The target is the UPF0301 protein HK107_09735 from Parvularcula.

Target sequence: MAQRTHPSIDLRSGLTGKMLVALPHLADTPFERSVCLICSHDEEHAFGVIVNKPMKGVSVAEMVQEMQIEATGEAVERPVQFGGPVDLQRGAVVHTLDYREEDTVIVTPEIGLTATKDALELICGKSTPPEKWLLIMGHAGWDGGQLEDEIKRNDWLSLDATASLVFGQTSKTWDQAMATLGVSDLGQFDGNESPMIRPN

Starting nanobody (VHH), numbered sequentially along the chain: QVQLVESGGGLVQPGGRLRLSCAASGFTSPISAMQWYRQSPGTERELVAAIIISIDKTDYGDSVKGRFTISRDNAKTTVYLEMNSLKPEDTATYYCSAFVDLRLYWGRGTQVTVSS

Here is the predicted structure of the unmutated complex.
């Protein structure tokens, strides 16, 4: 019979509002050391964006030039984030919810995703931008059951998304997420089994 | 001298099939992902298919799902787009792209025309 109390996984509620933290099995893929914000997840599909991989060779200002948007302020030097390998020409703004519009997807109580020209103009200085924001190009997608299978085979760990992780310094995001999860519990899977004693 | 060269485009009748190829050369880092996009005059470029090379994970645009298949060769230098049950709406310039070392590269495109 059941030997331990386990949290029920409610597959109907999914992983919306969680972050997925790439485990070492994803080395040599585009997802290596990535942290992915799950923006929607239901029985047929999951959609997420990587938040910690700046793209090389393109700034926000350069990206929006093709849309005839002039960028000022932060956007001039801000890197664009690689959100995943799907549809790299399609952008979305991940942002704090001091801004929202009708098309904003509410990911958590603190975090929204908006893929409109108005949101792009906002972050580029047309008016006061959201307190925190990222321009994300591309995304990750999973067909039904696929994400759950990847978690079961240790491709990802999950945790609740927070503004501090999503909008933090990208070079530290993975390490901070793993620290939040108590990664020393997962063992040091490099095959060096020197026991790491965890304080109880 | 990195290059992506598309081939295999042409004129085909509705209900027909084509196979597009995209050959990658000159890259010094492993290719992380490759994609096919298409664009008709007066429209925005849209995703057709994508593959994450290291794990063969694929994705498709809604309008082509079930009709088109992306694949790669064993050497991982060429990707293919098998296009079946072609419709006039599939008429477009088809572009290959590659994502390498956090940078996106594009080919010059190949024309596909579906017309009776």
């Amino acid at each position: 019979m059941a030997q331990r109390t386990h949290p029920s996984i409610d597959l109907r509620s999914g992983l919306t509002g969680k972050m997925l933290v790439a485990l070492p099995h994803l080395a040599d893929t585009p997802f290596e050391r990535s942290v992915c914000l799950i923006c929607s997840h239901d029985e047929e599909h999951a959609f997420g964006v990587i938040v910690n991989k700046p793209m090389k060779g393109v700034s926000v200002a350069e990206m929006v030039q093709e849309m005839q948007i002039e960028a000022t302020g932060e956007a001039v030097e801000r890197p664009v984030q690689f959100g995943g390998p799907v549809d790299l020409q399609r952008g979305a703004v991940v942002h704090t919810l001091d801004y929202r519009e009708e098309d904003t997807v509410i990911v958590t109580p603190e975090i929204g995703l908006t893929a409109t020209k108005d949101a792009l103009e906002l972050i580029c200085g047309k008016s006061t931008p959201p307190e925190k924001w990222l321009l994300i190009m591309g995304h990750a997608g999973w067909d039904g059951g696929q994400l759950e299978d990847e978690i079961k085979r240790n491709d990802w760990l999950s945790l609740d998304a927070t503004a501090s992780l999503v909008f933090g310094q990208t070079s530290k995001t993975w390490d901070q997420a793993m620290a939040t999860l108590g990664v020393s519990d997962l063992g040091q899977f490099d095959g060096n089994e020197s026991p790491m004693i965890r304080p109880n | 001298q990195v290059q992506l060269v598309e081939s295999g485009g042409g004129l085909v009748q509705p209900g027909g099939r084509l196979r597009l190829s995209c050959a990658a050369s000159g890259f010094t880092s492993p290719i992380s992902a490759m994609q096919w996009y298409r664009q008709s005059p007066g429209t925005e470029r849209e995703l057709v298919a994508a593959i994450i090379i290291s794990i063969d994970k694929t994705d498709y645009g809604d309008s082509v799902k079930g009709r088109f298949t992306i694949s790669r060769d064993n050497a991982k230098t060429t990707v293919y787009l098998e296009m079946n049950s072609l419709k006039p709406e599939d008429t477009a310039t088809y572009y290959c792209s590659a994502f390498v070392d956090l940078r996106l590269y594009w080919g010059r495109g190949t024309q596909v025309t579906v017309s009776s």

Every structure and effect described here comes from a computer prediction of the complex, and nothing has been measured in the laboratory.

## Trial 1: Ile52→Ala and Asp101→Tyr

Ile52→Ala trims a hydrophobic side chain in the binder's CDR2 loop, and Asp101→Tyr replaces an acid in CDR3 with an aromatic ring. The starting design, which is the first parent, has no reliable placement on the target, so its contacts are unknown. The pair is predicted to diminish binding and is dropped. Either change could be responsible.

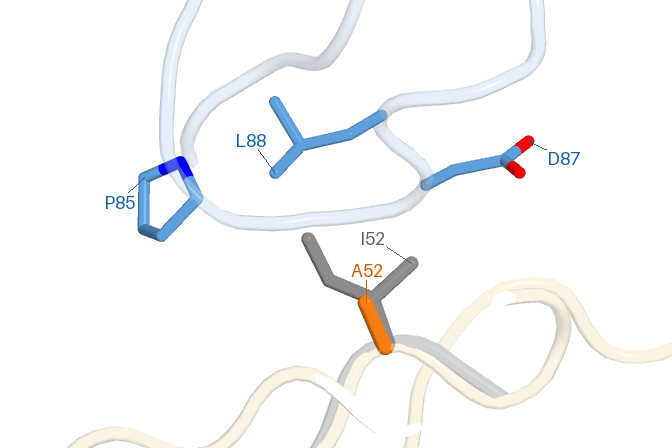
Ile52→Ala, with the old binder laid onto the new pose, the old side chain in gray, the new one in orange, and target Pro85, Asp87 and Leu88 in blue. Only one of the repeated predictions is pictured each time, with dashes for its possible hydrogen bonds; a bond that most other predictions lack is treated as absent in the text.

## Trial 2: Ile55→Gly and Arg103→Thr

Ile55→Gly removes a CDR2 side chain, while Arg103→Thr takes a positive charge from CDR3. Together they are expected to hurt, and the parent stays. Glycine may loosen its loop, but no dependable structure supports that reading.

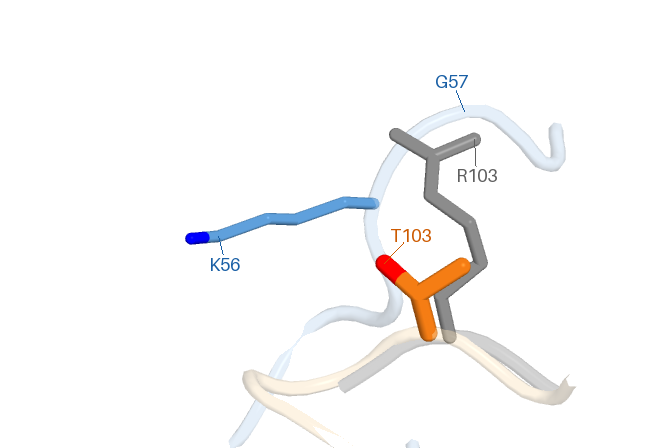
Arg103→Thr, shown with target Lys56 and Gly57.

## Trial 3: Asp101→Ser

In CDR3, Asp101→Ser exchanges a carboxylate for a small, uncharged hydroxyl group. The change is predicted to be deleterious and is discarded. Aspartate's charge or shape may matter here, although neither model identifies a partner for it.

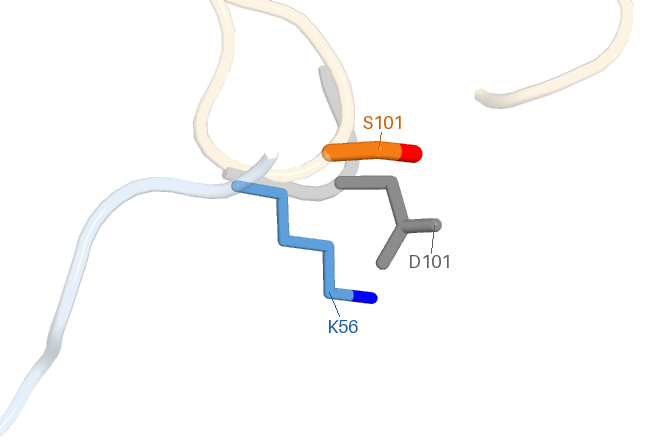
Asp101→Ser, shown with target Lys56.

## Trial 4: Asp59→Pro

Asp59→Pro removes a charge from CDR2 and restricts the backbone. The effect is predicted to be neutral, so the parent is retained. With the binder's placement still uncertain, this tolerance says little about the position's role.

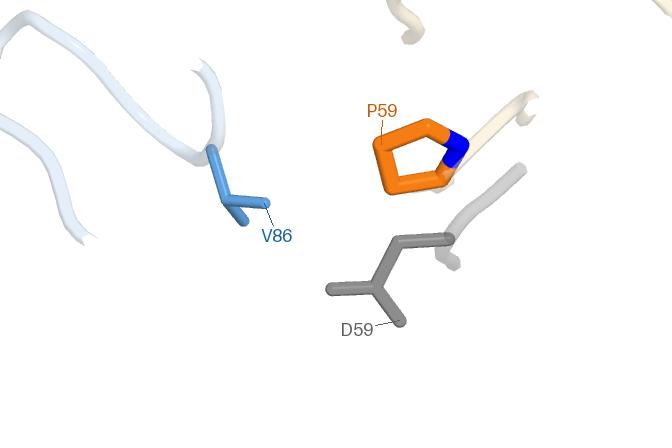
Asp59→Pro, with Val86 of the target.

## Trial 5: Leu104→Ile

Leu104→Ile keeps the size and hydrophobicity of a CDR3 side chain but moves its branch closer to the backbone. It is expected to make little difference and is not adopted. The chemical likeness of the two residues may be the reason.

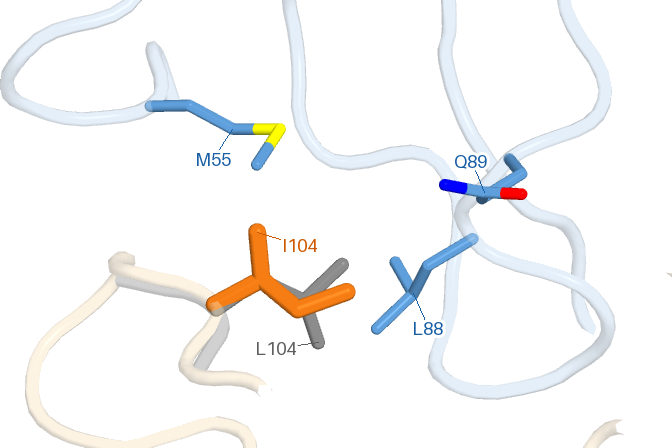
Leu104→Ile, with target Met55, Leu88 and Gln89.

## Trial 6: Leu102→Phe

Leu102→Phe puts a flat aromatic ring in place of an aliphatic CDR3 side chain. The ring is predicted to diminish binding, and leucine stays. No contacts can be assigned, but extra nonpolar bulk alone appears to offer nothing here.

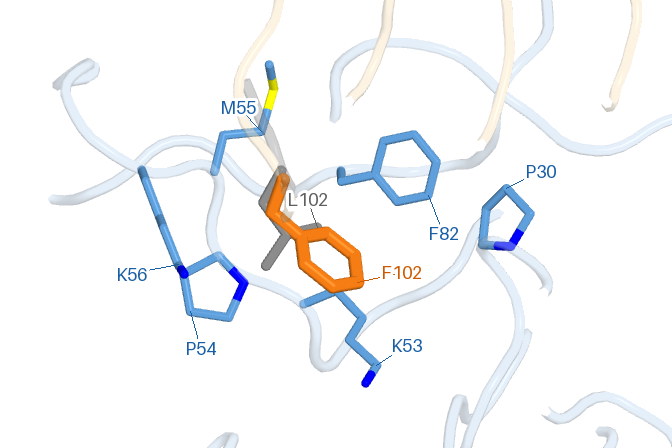
Leu102→Phe, with target Pro30, Lys53, Pro54, Met55, Lys56 and Phe82.

## Trial 7: Phe99→Glu and Arg103→Tyr

Phe99→Glu turns an aromatic residue into an acid, and Arg103→Tyr turns a basic residue into an aromatic one, leaving CDR3 more negative. Predicted to be deleterious, the combination is set aside. The cost could lie in the altered charge or the loss of the ring at position 99, and the trial cannot separate them.

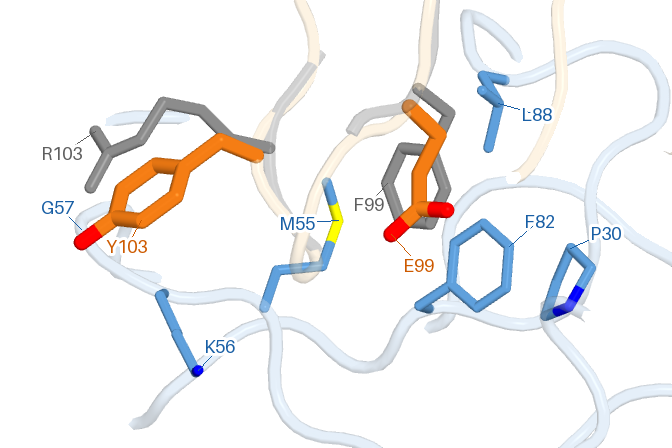
Phe99→Glu and Arg103→Tyr, with target Pro30, Met55, Lys56, Gly57, Phe82 and Leu88.

## Trial 8: Leu102→Asp

Leu102→Asp gives CDR3 a charged side chain of roughly leucine's shape. This is expected to hurt, so the parent is unchanged. A carboxylate is costly to remove from water, which would explain the result if this position becomes partly buried.

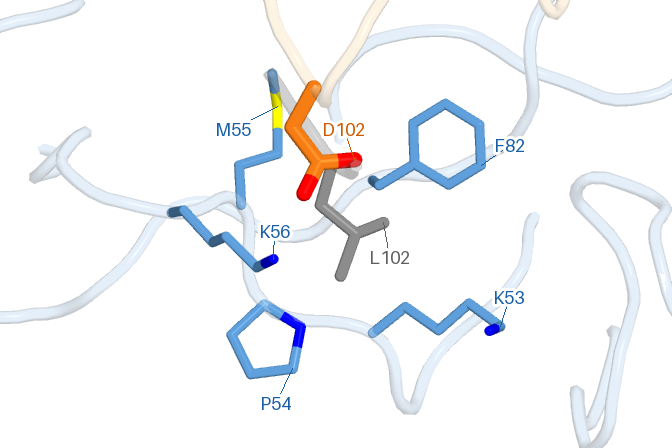
Leu102→Asp, with target Lys53, Pro54, Met55, Lys56 and Phe82.

## Trial 9: Asp101→Gln

Asp101→Gln substitutes a longer, neutral amide for the CDR3 acid. Glutamine is predicted to diminish binding and is not kept. Like serine, it can form hydrogen bonds, so polarity alone seems unable to stand in for aspartate.

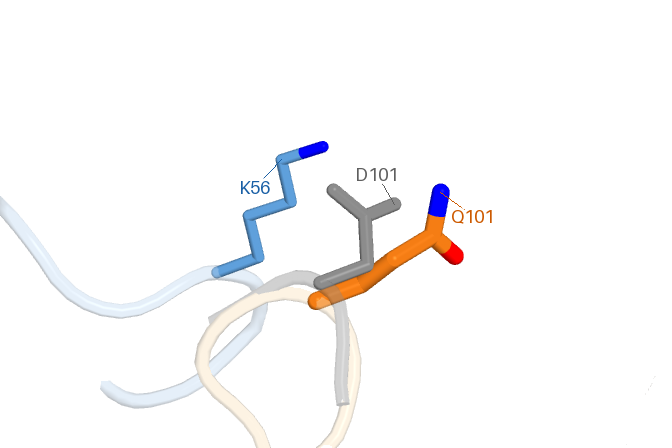
Asp101→Gln, with Lys56 of the target.

## Trial 10: Lys57→Ser and Arg103→Leu

Lys57→Ser in CDR2 and Arg103→Leu in CDR3 each remove a long, positively charged side chain. The double change is predicted to be deleterious, and both original residues stay. Lost charge or reach may matter at either site, but the modelled complex is too uncertain to say.

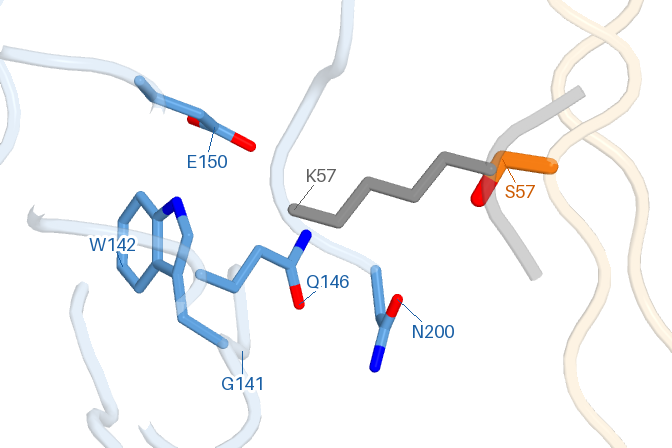
Lys57→Ser, with target Gly141, Trp142, Gln146, Glu150 and Asn200.

## Trial 11: Asp59→Gly

Asp59→Gly strips this CDR2 position of its side chain. The change is expected to hurt and is dropped. Since proline removes the same charge without a penalty, glycine's added flexibility is a likelier cause than loss of the acid.

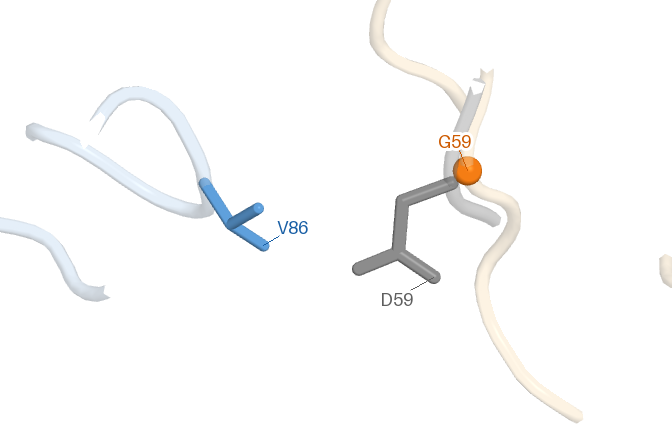
Asp59→Gly, shown with target Val86.

## Trial 12: Arg103→Gln

Arg103→Gln leaves a fairly long polar side chain in CDR3 but no charge. It is predicted to diminish binding, and the starting design remains the parent. Made alone, this change suggests that arginine's length or charge is useful, in keeping with the paired trials that replace it.

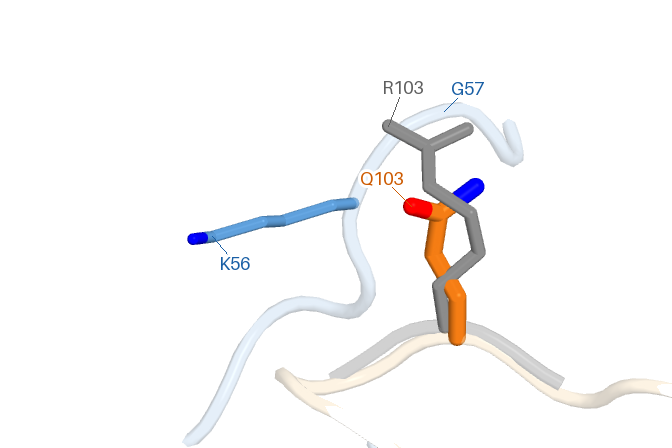
Arg103→Gln, with target Lys56 and Gly57.

## Trial 13: Phe99→Leu and Leu102→Tyr

Phe99→Leu shrinks one hydrophobic CDR3 residue, while Leu102→Tyr gives another a ring tipped with a hydroxyl. Neither old residue has known contacts. The pair is predicted to boost binding, and this design becomes the parent.

The binder now takes a well-defined position. Its Leu99 rests against target Pro30 and Phe82, and its Tyr102 lies against target Pro30, Lys53 and Phe82. The tyrosine also donates a hydrogen bond to the backbone of Pro30, and its own backbone is hydrogen-bonded to that of target Lys56.

Tyrosine plausibly suits this site because it covers nonpolar surface while reaching a backbone carbonyl. Phenylalanine lacks the hydroxyl and aspartate lacks both ring and donor, which fits their poorer outcomes. Still, the two changes arrive together, so neither can take sole credit.

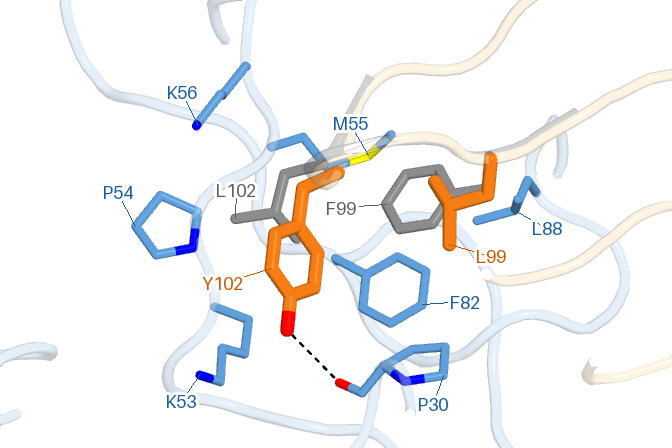
Leu102→Tyr and Phe99→Leu, with target Pro30, Lys53, Pro54, Met55, Lys56, Phe82 and Leu88.

## Trial 14: Ser54→Phe

In the parent, Ser54 of CDR2 forms a hydrogen bond with the backbone of target Asp28. Ser54→Phe trades its hydroxyl for a large nonpolar ring. The change is predicted to be beneficial and is carried forward.

Phe54 settles against target Thr29, Pro30, Phe31 and Pro85, and the binder shifts. Its framework Tyr37 gains a hydrogen bond to the backbone of target Gln89, and its Leu99 reaches target Leu88. In exchange, binder Glu44 loses a salt bridge with target Arg90, while binder Arg45 and Asp59 part from target Gln89 and Val86, respectively. Aromatic rings fit well against prolines and other rings, so covering this patch probably outweighs the losses, though the shift itself may contribute.

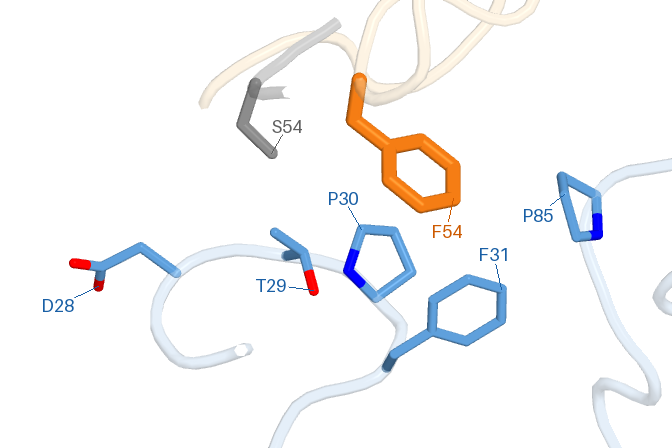
Ser54→Phe, with target Asp28, Thr29, Pro30, Phe31 and Pro85.

## Trial 15: Ser32→Asn and Leu104→Phe

Ser32 in CDR1 touches target Pro30, and Leu104 in CDR3 sits against target Met55 and Leu88. Ser32→Asn and Leu104→Phe enlarge both side chains. This is expected to hurt badly, and the parent stands.

The variant can no longer be placed reliably on the target. Both old residues already meet the target's surface, so crowding is a reasonable guess, but it could arise at either site.

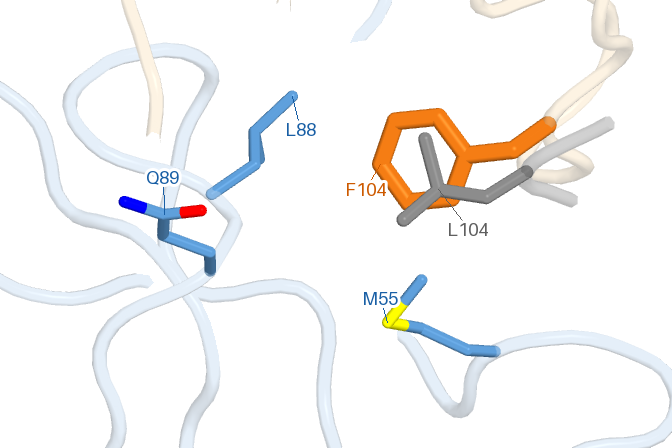
Leu104→Phe, with target Met55, Leu88 and Gln89.

## Trial 16: Lys57→Arg and Leu99→Phe

Lys57→Arg alters a CDR2 residue that has no consistent contact with the target. Leu99→Phe restores the original CDR3 ring where leucine now touches target Phe82 and Leu88. Together the changes are expected to help, and both pass into the new parent.

Arg57 forms a hydrogen bond with the backbone of Gly141, in a strand of the target. Phe99 spans target Pro30 as well as Phe82 and Leu88, and binder Tyr37 adds a hydrogen bond to target Asp87. Arginine's longer reach and phenylalanine's broader face could each contribute, and their shares are unresolved. Leucine at position 99 is evidently not required for a well-defined complex in this background.

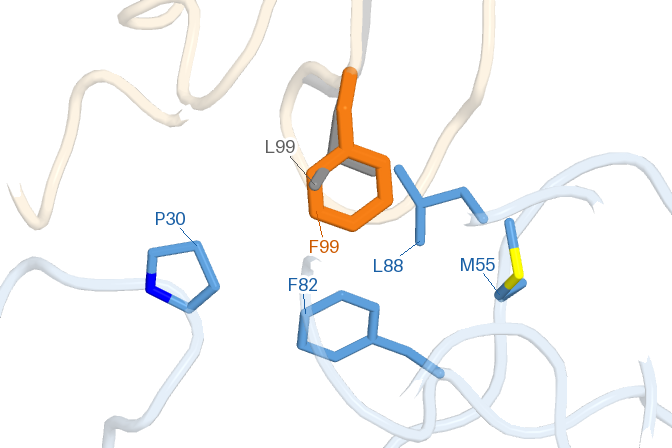
Leu99→Phe, with target Pro30, Met55, Phe82 and Leu88.

## Trial 17: Asp101→Thr

The parent's Asp101 forms a salt bridge with target Lys56. Asp101→Thr puts a neutral, branched side chain at this CDR3 position. It is predicted to diminish binding sharply and is rejected.

No trustworthy arrangement of the two proteins remains. Loss of the salt bridge is the likely cause. That would also fit the earlier results with serine, glutamine and the pair containing tyrosine, although their structures are too uncertain to confirm it.

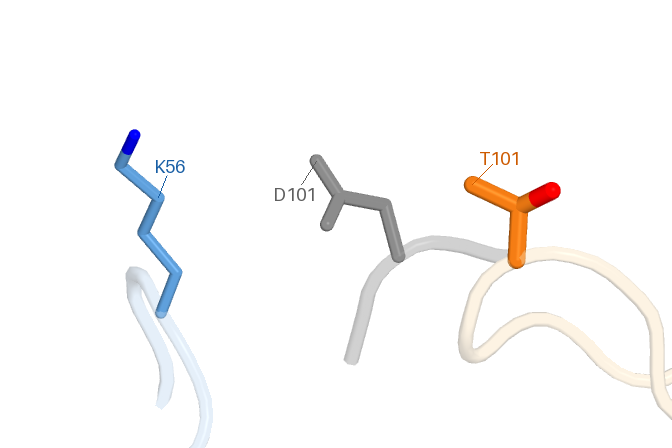
Asp101→Thr, shown with target Lys56.

## What the target favors

The best design overall is that of trial 16, which carries Ser54→Phe, Lys57→Arg and Leu102→Tyr. It is predicted to bind far better than the starting nanobody, through a confidently modelled interface.

Final sequence: QVQLVESGGGLVQPGGRLRLSCAASGFTSPISAMQWYRQSPGTERELVAAIIIFIDRTDYGDSVKGRFTISRDNAKTTVYLEMNSLKPEDTATYYCSAFVDYRLYWGRGTQVTVSS

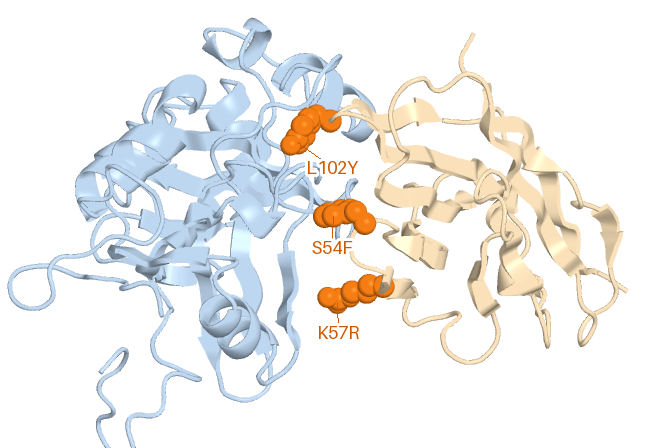
The whole final complex, with the target in pale blue, the binder in pale orange, and side chains that differ from the start as orange spheres.

The predictions favor a binder that covers the nonpolar parts of the target's loops with aromatic side chains. Binder Phe54 lies on target Thr29, Pro30, Phe31 and Pro85, while binder Phe99 and Tyr102 share target Pro30 and Phe82. Position 102 appears to need a ring that can also donate a hydrogen bond. Position 99 accommodates a large hydrophobic residue, and an aliphatic one at 104 suits target Met55 and Leu88.

Around this core, the predictions favor specific polar partners, most clearly aspartate at binder position 101 opposite target Lys56. Binder Arg103 lies against the same lysine, and Arg57 reaches the backbone of target Gly141. The framework also takes part, with Tyr37, Leu47 and Trp106 together meeting target Asp87 and Gln89, though no trial tests them.

The predictions disfavor neutral replacements for binder Asp101 or Arg103, phenylalanine or aspartate at 102, and glycine at 59. Enlarging positions 32 and 104 together is strongly disfavored, so the small serine and the leucine are the safer choices there.